Interviewer: What chemical problem does this site pose?

Designer: The target, hydrogenase maturation factor HypA from a Planctomycetales bacterium, presents a strand edge that needs backbone hydrogen bonds, beside a largely hydrophobic helical face fringed with charges. Our 92-residue minibinder must fit both at once. All structures and binding changes here are computed predictions, with none observed experimentally.

Interviewer: The target sequence is MHELSIATRVVEIAAEAARDANATKVTAITLRIGVLSAVQEGALQWAFRVAAEGSLLEGAVLRVVQVPLTIFCSVCGETVEPVSVQELACPCCGALSGDVRTGQEMEVDTLTIVDDTDEA

The binder starts as MEKEIKVKEKFDDSDIDDPRFYRLLLRLLSKLIRDLEESGNLEEVEDKLRFVFYYFREWEKDVAKSGDYSPEFYELYKLSERLLELIKKAKQ

Modelled complex:
């Protein structure tokens, strides 16, 4: 479900952005995925490749950028990387925090396109 | 003339009943069947087999919960049975 849904959404978003930019082809997509999303990249890459067939995205490279986990520590008043992903504790004071600030991202960041020019 | 454009579009994966989702699953399953029919080589497709069966079982659970047995469900089920036959044949 997860990887197929992500691939479907990425194709939708990238295709719309490419059309708005008058692209004739998309050659690369940068996708930001937080570590907590637990995405199996091999599955995502295959699902994307199949989903992109027959569209402006066909053959495009999907660049998956992993975003690290951070939490807001209310004791320290700062956003920090927790001690571990299993225990969301501030490394400075040991306070537990459920206020996750990064690590859950699912975002189409950029496209590399060939824009709308006449064929010669 | 390649150029980079900023999209910066956030999304989520909460819509699992989207028709595009199971059309993608049908296409993945169909490609896997074709690959096995042409090569007969399970080792080439083992990782893809694991992904397809995982997604099909998750979708099967959703259909059983909702009770909505659409024509697309029966098409996927039939293709999955054909895939299992091909796997059995390739192991012989």
């Amino acid at each position: 479900m997860h990887e197929l849904s992500i691939a479907t959404r990425v194709v939708e978003i990238a295709a719309e952005a490419a059309r708005d930019a008058n692209a004739t082809k998309v050659t690369a997509i940068t996708l930001r995925i937080g570590v907590l999303s637990a995405v199996q990249e091999g599955a995502l890459q295959w699902a994307f490749r199949v989903a992109a067939e027959g569209s402006l995205l066909e053959g495009a490279v999907l660049r998956v950028v992993q975003v690290p986990l951070t939490i807001f520590c209310s004791v320290c008043g700062e956003t920090v990387e927790p001690v571990s992903v299993q225990e969301l504790a501030c490394p400075c004071c040991g306070a537990l925090s459920g206020d996750v600030r990064t690590g859950q991202e699912m975002e189409v960041d950029t496209l590399t396109i060939v824009d709308d020019t006449d064929e010669a | 003339m390649e150029k980079e454009i900023k999209v910066k579009e956030k999304f989520d994966d909460s819509d699992i009943d989207d028709p595009r989702f199971y059309r993608l699953l049908l296409r993945l399953l169909s490609k896997l069947i074709r690959d096995l029919e042409e090569s007969g080589n399970l080792e080439e497709v083992e990782d893809k087999l694991r992904f397809v069966f995982y997604y099909f079982r998750e979708w099967e659970k959703d259909v059983a919960k909702s009770g909505d047995y659409s024509p697309e469900f029966y098409e996927l089920y039939k293709l999955s049975e054909r895939l299992l036959e091909l796997i059995k044949k390739a192991k012989q």

What does F51V do in the binder's second helix?

Designer: It comes out behind in the prediction. Phe51 lies against the target's Gln40, Ala43 and Trp46, whereas valine only grazes Leu4 and Ala43. The smaller side chain probably leaves this patch underfilled, so Phe51 stays.

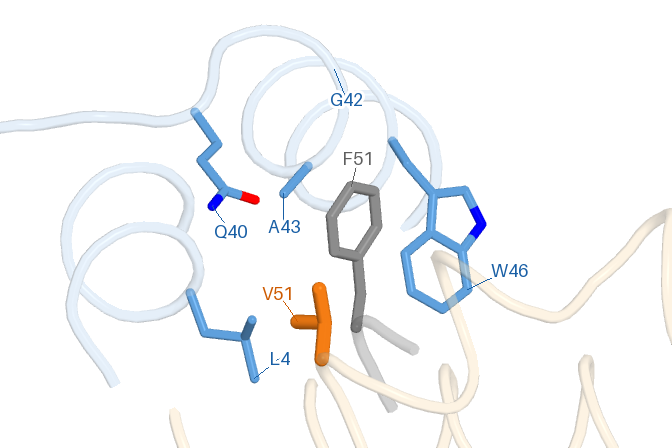
F51V near target Gln40, Ala43 and Trp46, with the old side chain gray, the new one orange and target residues blue. Here and below, any dashes link polar atoms that lie close in one sampled model; the description keeps to bonds found in a majority of the models.

Interviewer: How about F11Y+K31E, in the second strand and first helix?

Designer: Predicted affinity holds level, and neither is kept. Tyr11 retains most of phenylalanine's contacts, including the target's Ile6, Ile13 and Val108, but loses Leu31. Glu31 trades lysine's salt bridge to target Glu53 for one to Arg49 and hydrogen-bonds to Trp46, though it sits near Glu53's like charge. Opposing effects could be cancelling.

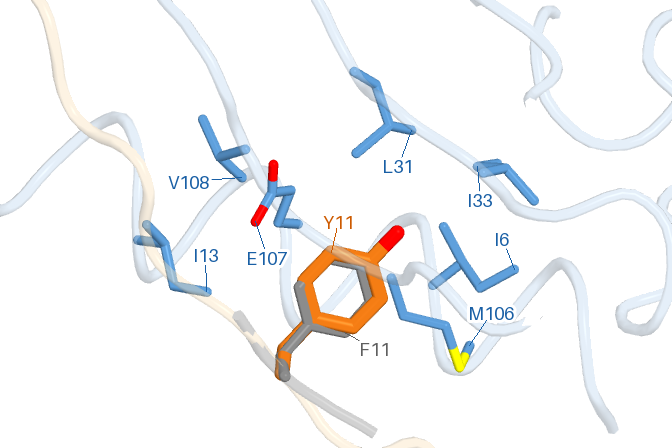
F11Y among target Ile6, Ile13, Leu31 and Val108.

Interviewer: And K3R, in the first strand?

Designer: The prediction is essentially unchanged. Arginine preserves the backbone pairing with target Ile113 and the salt bridge to Asp115. It adds a hydrogen bond to Ala21's backbone, with no evident benefit, so lysine remains.

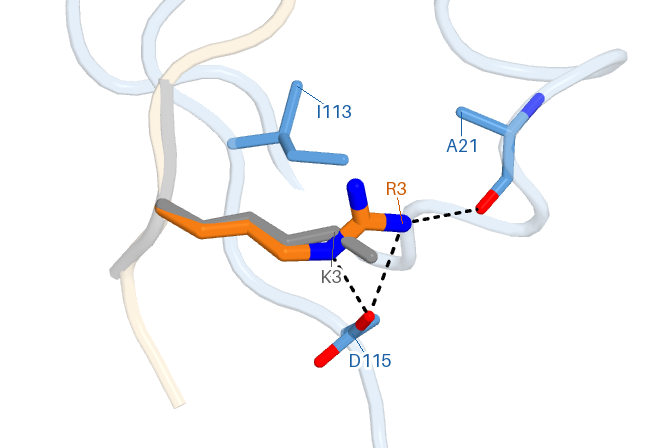
K3R beside target Ala21, Ile113 and Asp115.

Interviewer: What happens with W59L, in the second helix?

Designer: There is a predicted gain, making this the best design so far. Neither side chain touches the target consistently at this step, so the contacts don't explain it.

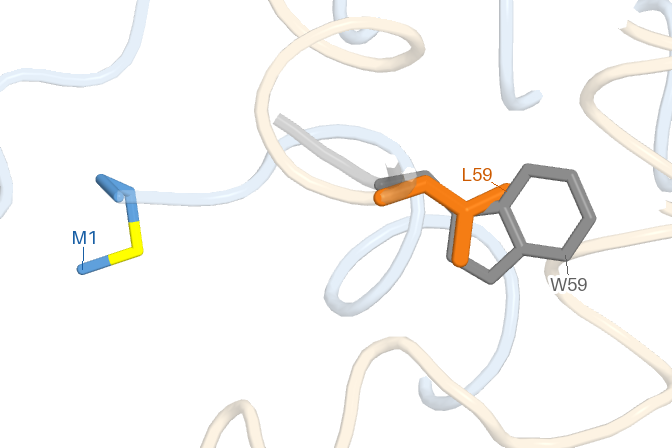
W59L with target Met1.

Interviewer: What does K3R+F51V do on that background?

Designer: Predicted affinity falls, and both are dropped. Arg3 again reaches the backbone of target Ala21. Val51 contacts the target's Ala43 and Trp46 but gives up Gln40 and Gly42. Given how each replacement fared alone, losing the phenylalanine ring is the likelier cause.

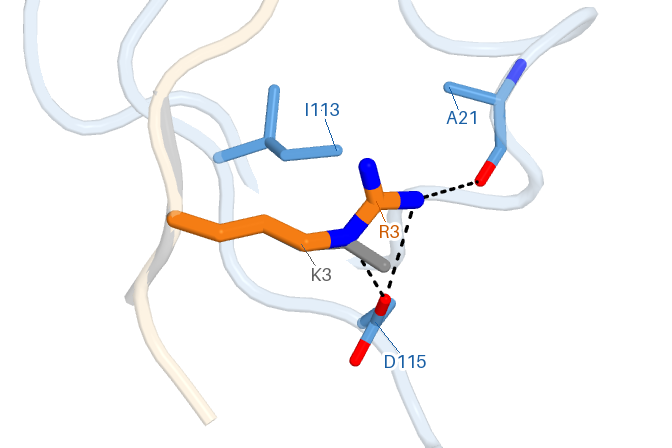
K3R with target Ala21, Ile113 and Asp115.

Interviewer: What about E4N, in the first strand?

Designer: It comes out even in the prediction and is not adopted. Glu4 rests on target Thr110 and hydrogen-bonds to it, while asparagine bonds to Thr112 instead. Either threonine seems an adequate polar partner.

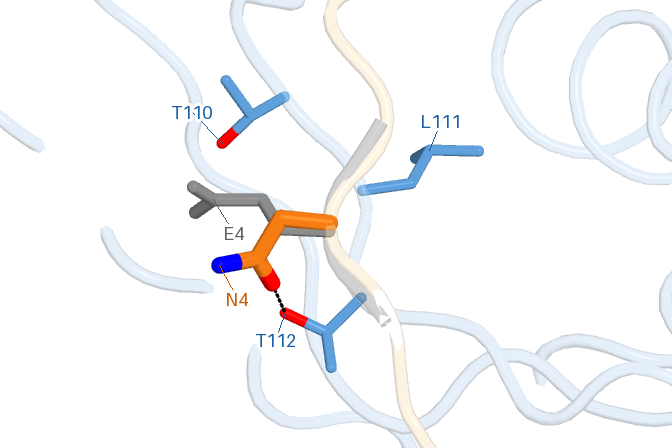
E4N near target Thr110 and Thr112.

Interviewer: How does K3R+Y55W fare?

Designer: The pair comes out ahead in the prediction, and both join the best design so far. In the second helix, Tyr55 contacts target Glu3 and Leu4. Tryptophan still hydrogen-bonds to Glu3 and spreads across Met1, Leu4, Ala43 and Trp46, plausibly burying more hydrophobic surface. Arg3 makes its familiar bond to target Ala21. Its earlier neutral result points toward Trp55, although Y55W is not tried alone.

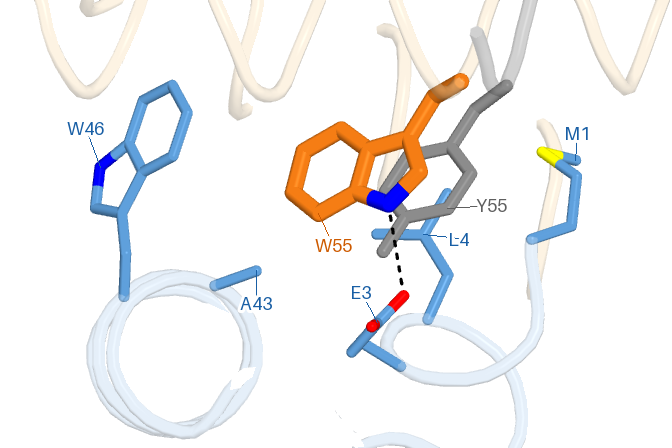
Y55W among target Met1, Glu3, Leu4, Ala43 and Trp46.

Interviewer: And R27K, in the first helix?

Designer: Predicted affinity hardly moves. Lysine still leans on target Val50, but lacks arginine's hydrogen bond to that residue's backbone and its salt bridge to Glu53. Those links may add little, perhaps because water competes for them. Arg27 stays.

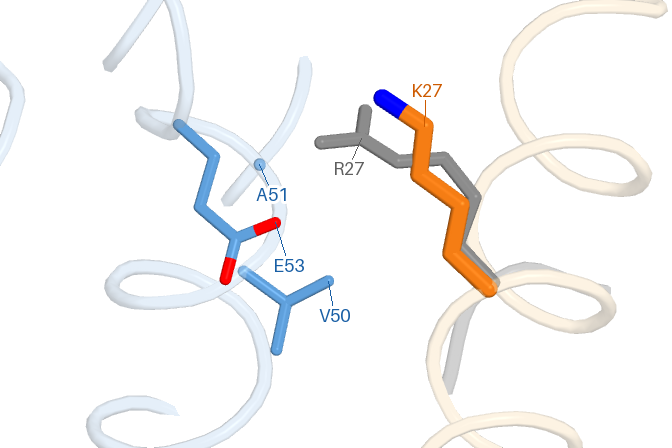
R27K near target Val50 and Glu53.

Interviewer: What does F21V do, earlier in that helix?

Designer: Predicted affinity rises, and Val21 is carried forward. In the best design so far, Phe21 packs only against target Ser5; valine fits against Met1, Leu4 and Ser5. The binder's Tyr22 also picks up target Met1 as its Ile16 lets go. I infer that a compact side chain lets this region settle more snugly.

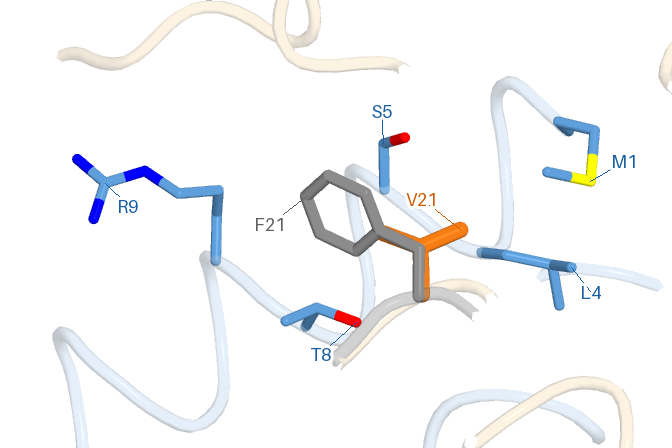
F21V beside target Met1, Leu4 and Ser5.

Interviewer: And L32F, in the same helix?

Designer: That brings a predicted loss, so Leu32 remains. Both side chains lie against target Trp46, and the contacts offer no clear explanation. The larger, rigid ring may simply fit less comfortably.

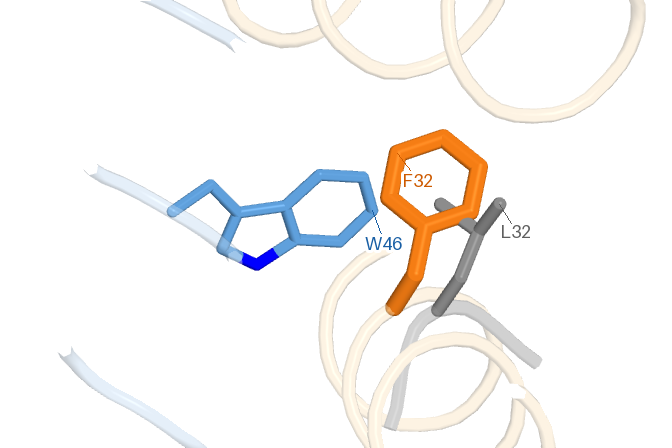
L32F next to target Trp46.

Interviewer: What about I16V, in the loop before that helix?

Designer: The prediction stays flat, and isoleucine is retained. Neither residue has a lasting target contact in this design, which fits a missing methyl group making little difference.

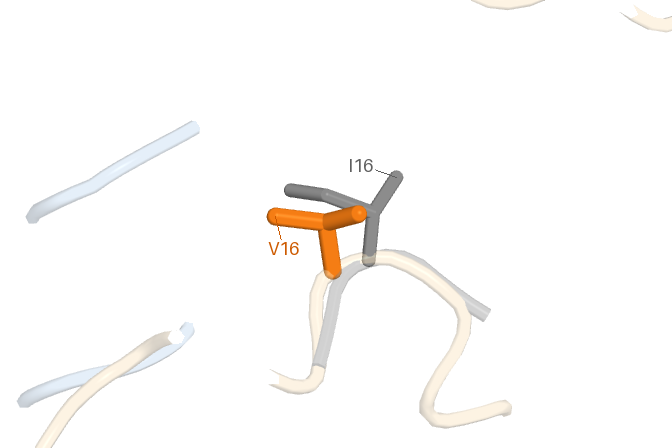
I16V, with no target residue close enough to be drawn.

Interviewer: How does L28V do, back in the first helix?

Designer: It ties in the prediction, leaving Leu28 in place. Valine holds on to target Trp46 and Val50 but loses Ala47, while the binder's Val21 gains target Thr8. A somewhat smaller hydrophobic residue appears acceptable here.

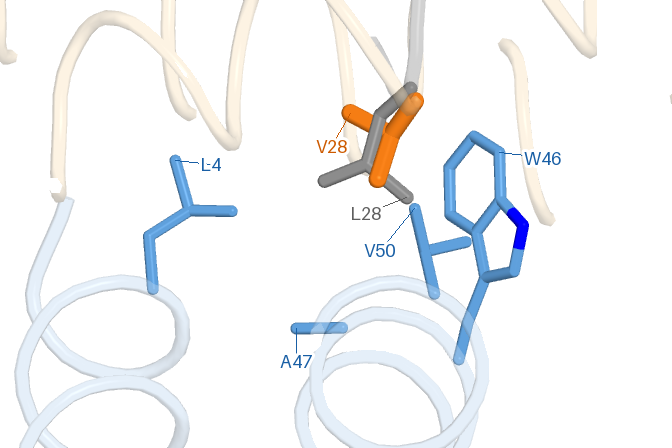
L28V near target Trp46, Ala47 and Val50.

Interviewer: And D35E, farther along?

Designer: There is no predicted gain or loss, so aspartate stays. The replacement lengthens the side chain at the same charge, and neither version steadily engages the target.

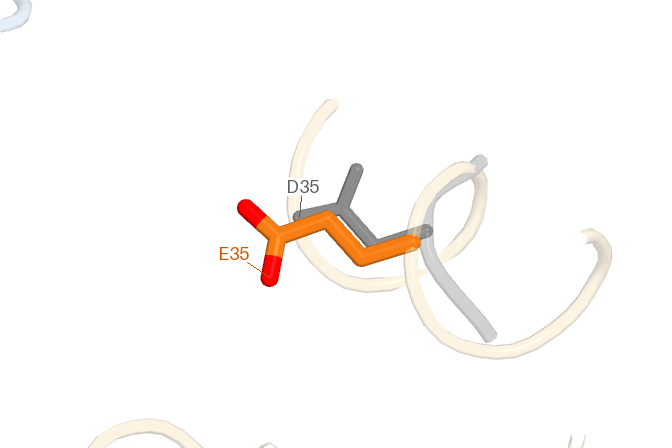
D35E, with no target residue near enough to show.

Interviewer: What comes of K31Y?

Designer: Predicted affinity is about the same. Lysine's salt bridge with target Glu53 gives way to a hydrogen bond and packing from tyrosine, and contact with Val50 persists. It looks like an even exchange, and Lys31 is kept.

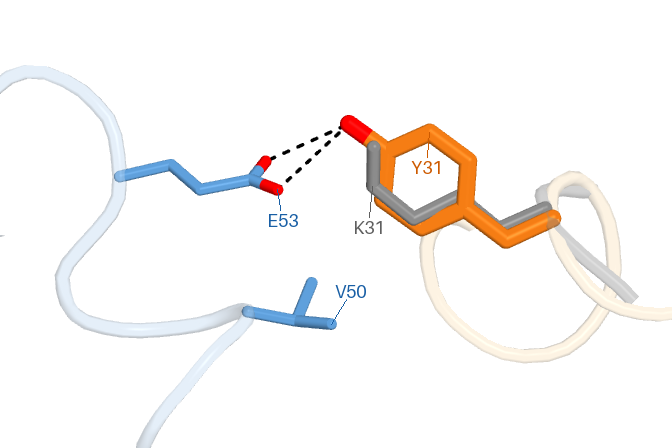
K31Y beside target Val50 and Glu53.

Interviewer: What about R27Q?

Designer: Again the prediction is level, and arginine remains. Like lysine, glutamine keeps only the packing on target Val50. Together they suggest that neither the positive charge nor the hydrogen bond is essential here.

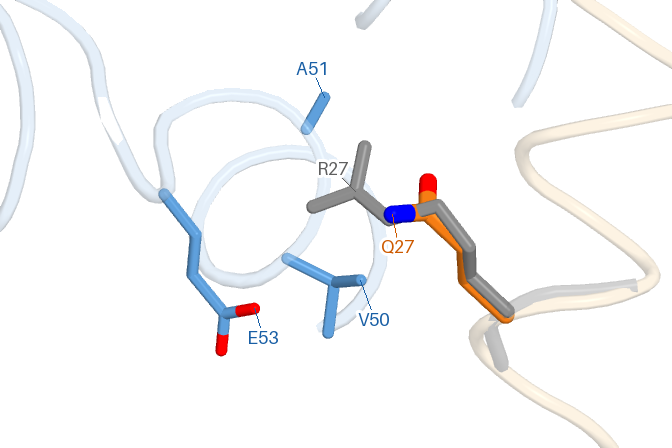
R27Q near target Val50 and Glu53.

Interviewer: And D13P+I16V, both in the loop?

Designer: The pair makes no real predicted difference and is set aside. Proline cannot reproduce Asp13's hydrogen bond to target His2, but keeps touching His2 and Met106 and adds Ser5 and Ile6. Extra packing may offset the lost bond. Val16 still has no stable target contact.

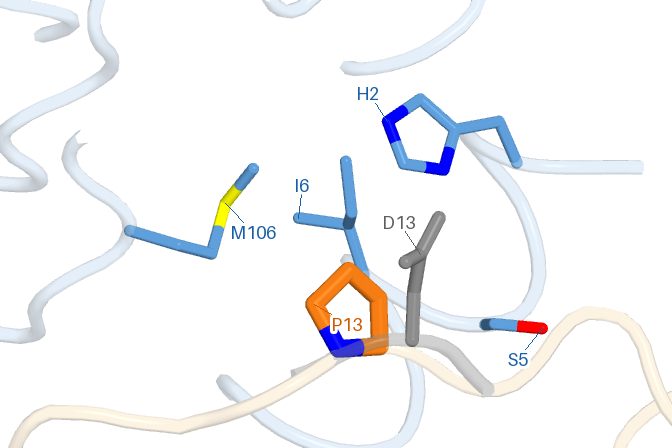
D13P among target His2, Ser5, Ile6 and Met106.

Interviewer: What does L24I do in the first helix?

Designer: It falls behind in the prediction, so Leu24 stays. Leucine spans the target's Leu4, Val50 and Ala51, whereas isoleucine retains only Ala51, and the binder's Val21 loses target Ser5. The two are isomers, so shape probably matters: branching nearer the backbone seems to spoil the reach between the target's helices.

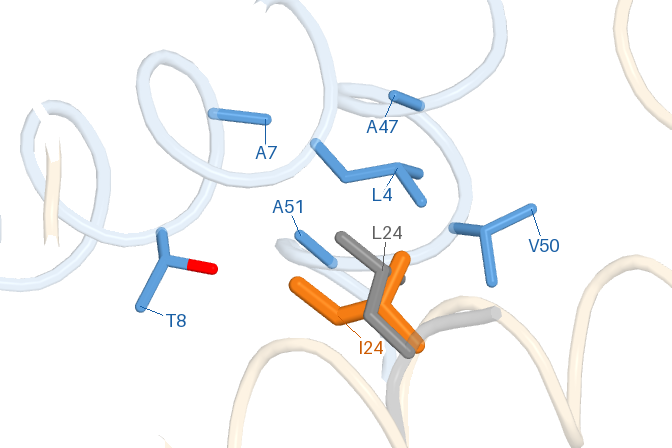
L24I near target Leu4, Val50 and Ala51.

Interviewer: Which design is best overall?

Designer: The one carrying K3R+F21V+Y55W+W59L. It comes out far ahead of the start in the prediction, with a confidently modelled interface in which Leu59 now touches target Met1.

Its sequence is MEREIKVKEKFDDSDIDDPRVYRLLLRLLSKLIRDLEESGNLEEVEDKLRFVFYWFRELEKDVAKSGDYSPEFYELYKLSERLLELIKKAKQ

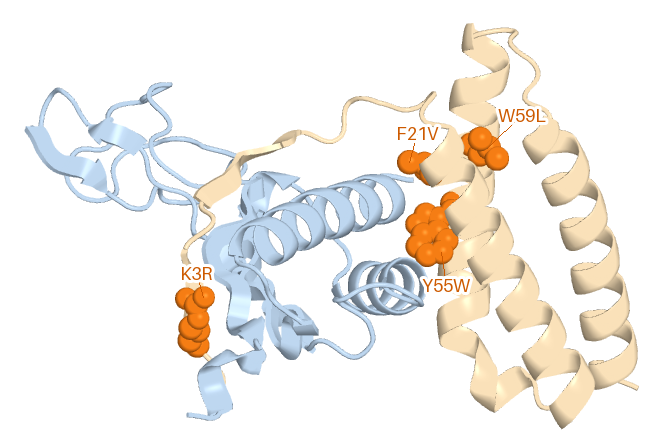
The final complex, with the target pale blue, the binder pale orange and side chains that differ from the start as orange spheres.

Interviewer: So what does this target want from a binder?

Designer: The predicted interface rests partly on backbone pairing between binder residues 3 to 11 and the target's strand from Met106 to Ile113. Ile5, Val7 and Phe11 supply hydrophobic packing there, though the first two are never varied.

On the helical face, the predictions favor hydrophobic side chains sized to each spot. That means compact valine at binder position 21, by target Met1 and Leu4, and leucine at 24, reaching from Leu4 to Val50. Around target Ala43 and Trp46, they favor phenylalanine at 51, leucine at 32 and probably tryptophan at 55, with leucine or valine at 28. Leucine is preferred to tryptophan at 59, for unclear reasons.

The polar positions 3, 4, 27 and 31 accept the alternatives tried without predicted benefit. The predictions argue against shrinking Phe51 to valine, enlarging Leu32 to phenylalanine or swapping Leu24 for isoleucine.